User: Which surface of the SnoaL-like protein from Promicromonosporaceae does this nanobody cover?

Target: MTTTRLSAHDLIDGWGRLWNGELGLAPWLVTDDFTIRFGNPALAADADALRGPEALAEFIGAFRAGRDGLRYATTVERSGPGHAVCVWRADDDAAGVRVGGIDVFDLGDDGRAAHVWSVTAGRPLA

Starting nanobody: QVQLVESGGGLVQAGGSLRLSCTASGYSIRFFDMAWYRQAPGKERELVAAITTAGSTDYADSVKGRFTISRDNTKNTVSLQMDSLKPEDTAVYYCNARGDLYLNGKEEEFWGQGTQVTVSS

Model: It covers a patch of helices, strands and loops, where hydrophobic target residues such as Leu43, Phe59 and Phe63 lie near charged Asp46, Glu58 and Arg67. The binder reaches it through CDR1 and CDR3. All structures and binding effects here are computed, not measured. Numbering runs sequentially along each chain, not by an antibody scheme.

User: Taking that nanobody as the working design, would Y27W, F31L and D100L make binding worse or better?

Model: Far worse, by prediction. Originally, binder Tyr27 rests on target Gly66 and Arg67, binder Phe31 fills a hydrophobic patch, and binder Asp100 hydrogen-bonds to target Asn40. The mutant has no reliable placement, and no single mutation can be blamed.

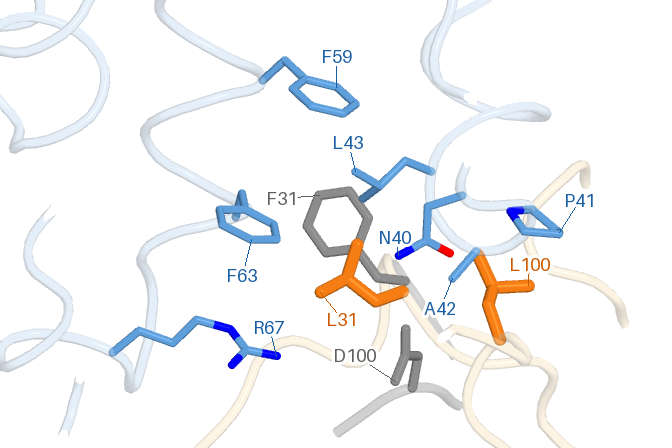
F31L and D100L overlaid on the earlier pose near target Asn40, Leu43 and Phe63, with old side chains gray, new ones orange and target residues blue. These views use one predicted model apiece and draw its polar contacts as dashes; the text counts only contacts that most of the models share.

User: Would F31Y alone strengthen the grip?

Model: No, the predicted grip is far weaker, with no dependable pose. Binder Phe31 nestles against target Leu43, Phe59, Ala62 and Phe63. Tyrosine adds only a hydroxyl, so this greasy site probably lacks room or a hydrogen-bond partner for it.

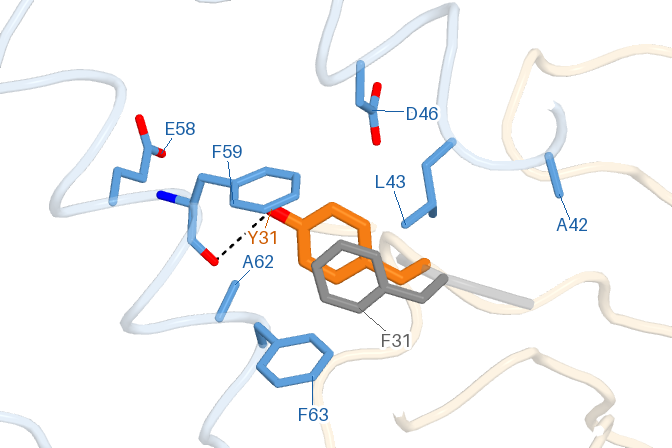
F31Y beside target Leu43, Phe59, Ala62 and Phe63.

User: Is G26Q with Y27Q and R30T affinity-enhancing, affinity-reducing or neutral?

Model: Strongly affinity-reducing in the model, which cannot place it confidently. Binder Gly26 and Tyr27 normally meet target Gly66, while binder Arg30 forms salt bridges with target Asp46 and Glu58. Threonine cannot supply that charge, though the glutamines may also contribute.

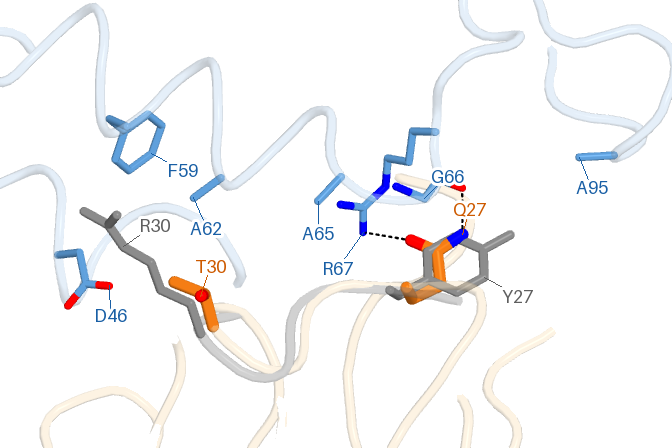
Y27Q and R30T near target Asp46, Gly66 and Arg67.

User: What would you expect R30L, F31Y and Y102D to do to binding?

Model: Probably weaken it greatly, and no convincing pose emerges. Binder Tyr102 only grazes the target, but this mutant removes Arg30's charge and repeats F31Y, which is damaging by itself.

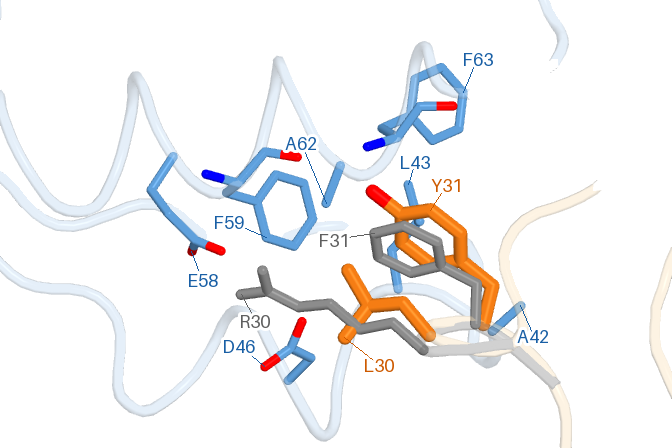
F31Y and R30L overlaid on the earlier pose near target Asp46, Glu58 and Phe59.

User: Would D33S, T57I and N104F make it worse or better?

Model: Worse, according to the prediction. Binder positions 33 and 57 make no lasting contact before or after. Binder Phe104 leans on target Arg67, but the pose shifts, and binder Leu101 and Leu103 lose their contacts with that arginine. Gains elsewhere apparently don't compensate.

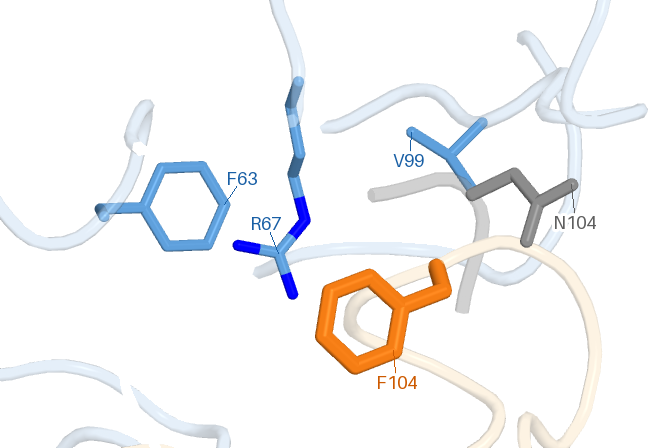
N104F near target Phe63, Arg67 and Val99, with the old binder overlaid on the new pose.

User: Would Y27S, R30E and Y102S tighten the hold?

Model: No, the computed hold is far weaker, and the pose is unresolved. Two binder rings disappear, and Glu30 would bring negative charge toward target Asp46 and Glu58. Repulsion is plausible, but not isolated here.

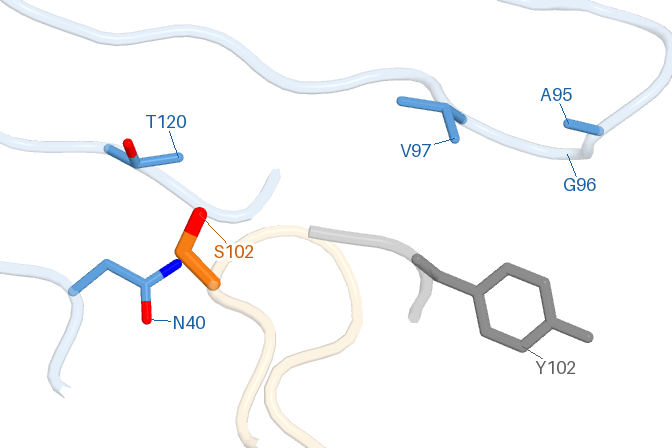
Y102S overlaid on the earlier pose near target Ala95, Gly96 and Val97.

User: How would you classify R30L with Y102I?

Model: As predicted to reduce affinity sharply, again without a trustworthy pose. Leucine cannot replace binder Arg30's salt bridges. Since binder Tyr102 makes only glancing contact, the lost charge is the likelier cause.

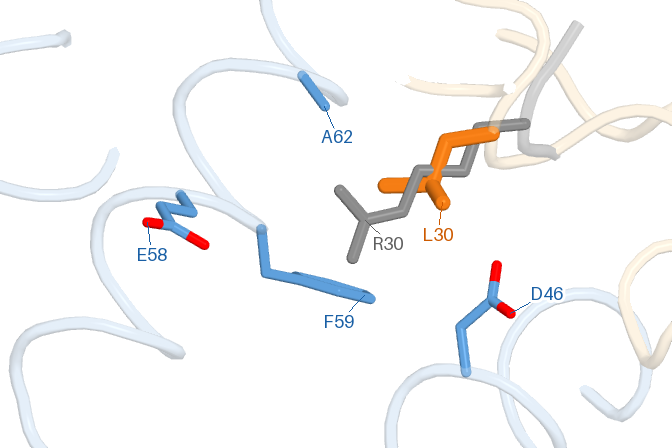
R30L near target Asp46, Glu58 and Phe59.

User: What should L101V, L103I and N104S do in CDR3?

Model: Probably little to binding strength, although the modelled pose shifts. Binder residue 101 moves its backbone hydrogen bond from target Arg67 to Asn40 and now touches Phe63. Binder residue 103 leaves the hydrophobic surface around target Leu70 for Asn40 and Thr120, while Ser104 stays peripheral. Binder Glu108 gains a salt bridge with target Arg67. The exchanges seem to cancel.

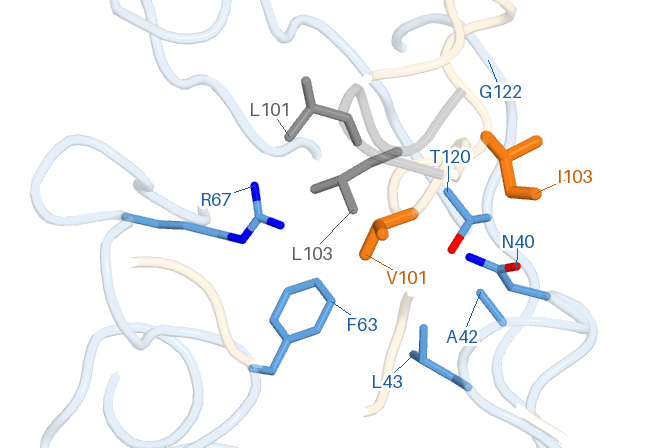
L103I and L101V near target Asn40, Phe63 and Thr120.

User: Would L101I alone make binding worse or better?

Model: Better, by prediction, so this becomes the working design. Binder Leu101's backbone bonds to target Arg67, whereas Ile101's bonds to Asn40, and its side chain lies against Phe63 and Arg67. Binder Tyr102 takes over from Leu103 on those two residues and also hydrogen-bonds to the arginine. Isoleucine branches close to the backbone, which may favor this arrangement of the loop.

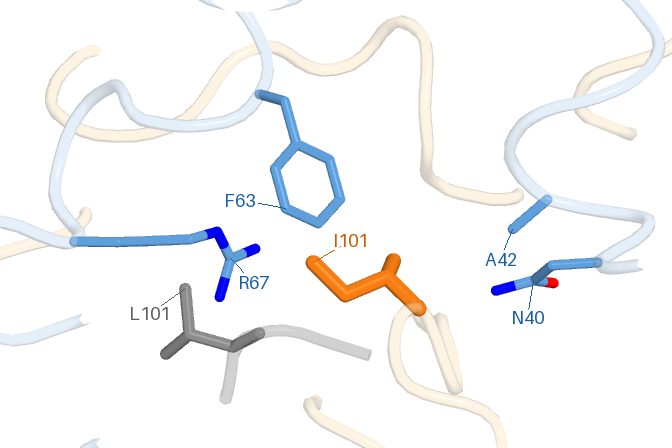
L101I near target Asn40, Phe63 and Arg67, with the old binder overlaid on the new pose.

User: Would adding G26M, T53V and T57I strengthen the grip?

Model: Yes, predicted binding strengthens, and all three join the working design. The contacts don't show why. Binder Met26 keeps the backbone bond to target Gly66, binder Val53 skims target Pro41, Ala42 and Ala45 as threonine does, and binder Ile57 has no stable contact.

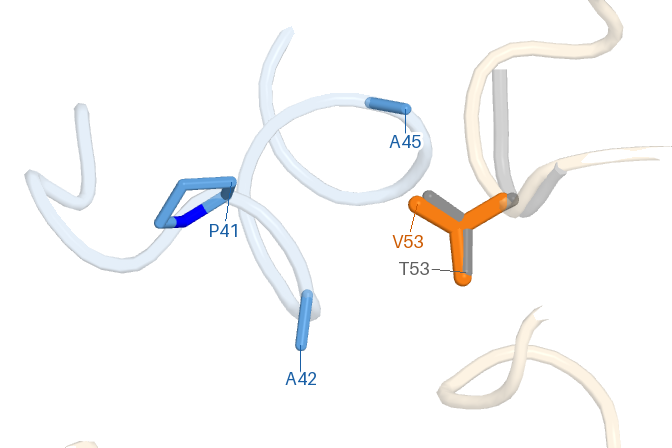
T53V beside target Pro41, Ala42 and Ala45.

User: Is S28I with R30F and Y102M enhancing, reducing or neutral?

Model: Strongly affinity-reducing in the prediction, with no credible pose. Binder Ser28 normally touches target Ala62, Arg30 pairs with the target's acids, and Tyr102 now covers target Phe63, Arg67, Leu70 and Val97. Losing both the charge and that ring could explain it.

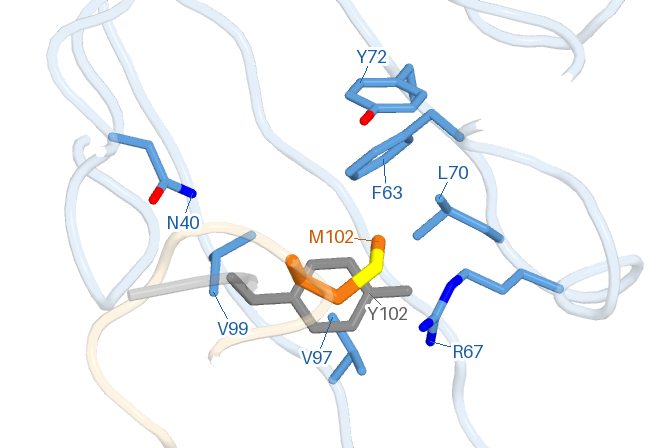
Y102M overlaid on the earlier pose near target Phe63, Arg67, Leu70 and Val97.

User: What would you expect from S28D and L103G?

Model: Probably stronger binding, and both enter the working design. Binder Asp28 touches target Ala62 just as serine does. Binder Leu103 lies against target Asn40 and Thr120, while glycine only brushes Asn40, yet binder Asp100 gains a backbone hydrogen bond to that asparagine. Glycine's flexibility may let the loop settle, though neither mutation is tested alone.

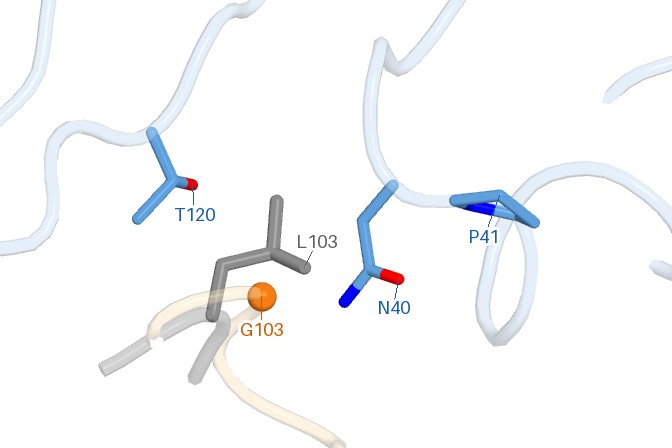
L103G near target Asn40, Pro41 and Thr120.

User: Would Y102F make it worse or better?

Model: Neither, as modelled, so tyrosine stays. Binder Phe102 loses the hydrogen bond to target Arg67 but still covers Phe63, Arg67, Leu70 and Val97. The ring appears to matter more than its hydroxyl.

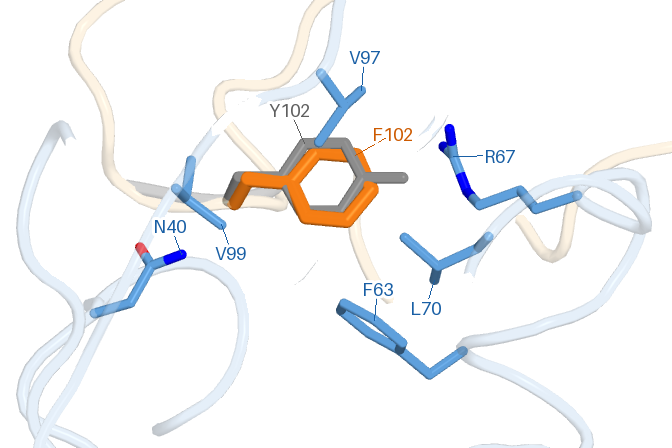
Y102F near target Phe63, Arg67, Leu70 and Val97.

User: Would Y27N, Y102L and G103L firm up the grip?

Model: No, the predicted grip is much weaker. Binder Asn27 trades packing on target Gly66 and Arg67 for a hydrogen bond to Ala65's backbone. Binder Leu102 keeps target Phe63 and Val97 but misses Arg67 and Leu70. Binder Leu103 returns to target Asn40 and Thr120, and Asp100's backbone bond disappears. Thinner packing and a bulkier turn may both hurt.

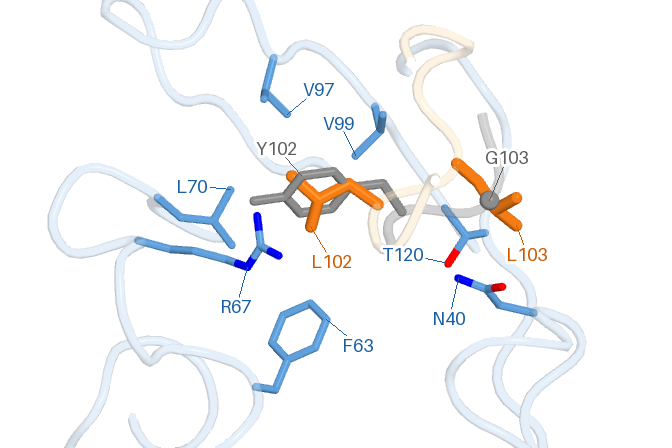
Y102L and G103L near target Asn40, Phe63, Arg67 and Leu70.

User: How would you classify D28S with I101L and N104T?

Model: Affinity-reducing, by prediction. Binder Ser28 still touches target Ala62, but Leu101 lacks isoleucine's packing on target Arg67, and Thr104 loosens the contact Asn104 now makes with target Val99 and Gly122. Binder Arg30 also packs less on target Asp46. This fits the earlier preference for isoleucine without isolating it.

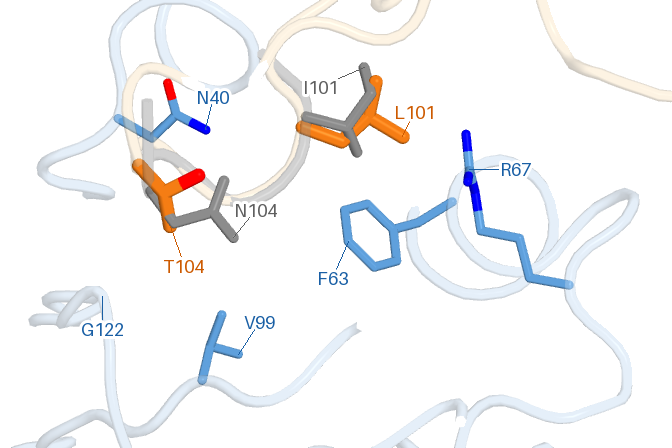
I101L and N104T near target Phe63, Arg67, Val99 and Gly122.

User: What should D28L, V53A and D100A do to binding?

Model: Probably weaken it greatly. Binder Leu28 adds contact with target Ala65, but Ala53 cannot reach target Ala45, on which Val53 now rests, and binder Met26 loses its bond to target Gly66. Binder Ala100 retains the backbone bond to target Asn40. Two negative charges also go, so the cause remains uncertain.

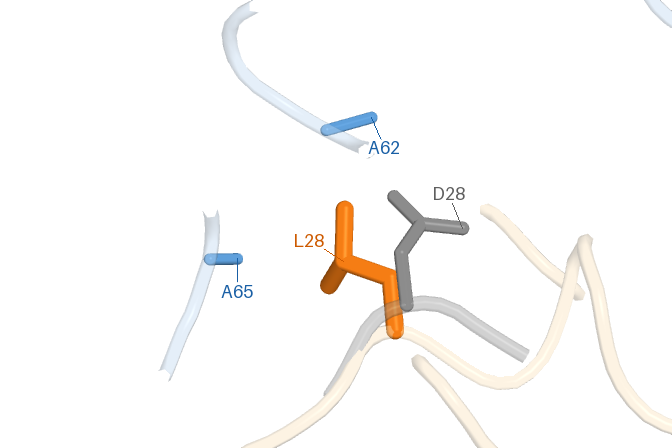
D28L beside target Ala62 and Ala65.

User: Would Y27M be worse or better?

Model: Neither in the model, and it isn't carried forward. Binder Met27 gives up tyrosine's packing on target Gly66 and Arg67, merely grazing Ala65, and Met26's backbone bond goes too. This edge of the interface seems more forgiving than its contacts suggest.

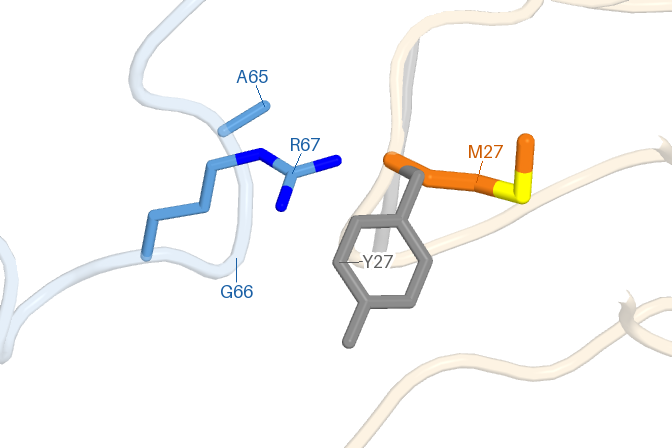
Y27M near target Ala65, Gly66 and Arg67.

User: Would M26A strengthen the grip?

Model: No, predicted binding stays roughly where it is, so methionine remains. Binder Ala26 makes the same backbone-to-backbone hydrogen bond with target Gly66, an interaction that needs no long side chain.

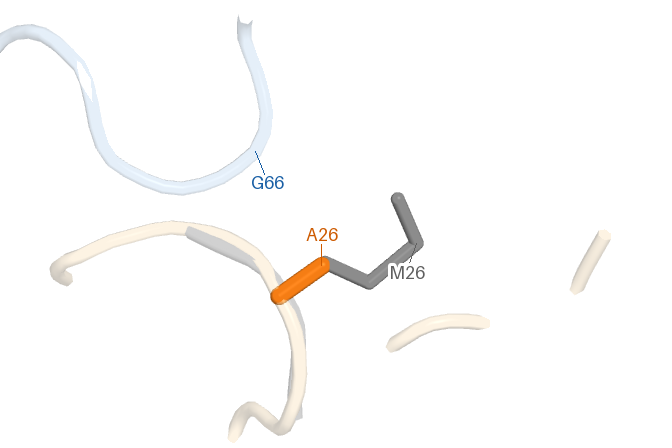
M26A beside target Gly66.

User: Which design comes out best overall?

Model: The working design carrying G26M, S28D, T53V, T57I, L101I and L103G. It has a confidently modelled interface and far better predicted binding than the start.

Final nanobody: QVQLVESGGGLVQAGGSLRLSCTASMYDIRFFDMAWYRQAPGKERELVAAITVAGSIDYADSVKGRFTISRDNTKNTVSLQMDSLKPEDTAVYYCNARGDIYGNGKEEEFWGQGTQVTVSS

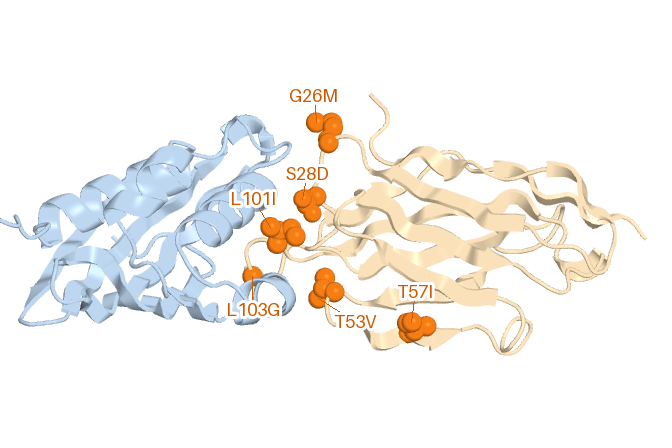
The final complex, with the target pale blue, the binder pale orange and side chains that differ from the start as orange spheres.

User: So what does this target want from a binder?

Model: In CDR1, the predictions favor Phe31 against the target's Leu43, Phe59, Ala62 and Phe63, and positively charged Arg30 beside its Asp46 and Glu58. In CDR3, they favor Ile101 and an aromatic ring at 102, tyrosine or phenylalanine, over target Phe63 and Arg67, with the binder's backbone bonding to target Asn40. Binder Gly103, Asp28 and Val53 belong to favorable combinations, but their individual worth is unresolved. Binder positions 26 and 27 tolerate some change.

The predictions argue against a hydroxyl on the binder's ring at 31 and against giving up Arg30, although that residue only ever changes alongside others. They also caution against trading the loop's backbone bonds and aromatic packing for extra hydrophobic bulk at its edges.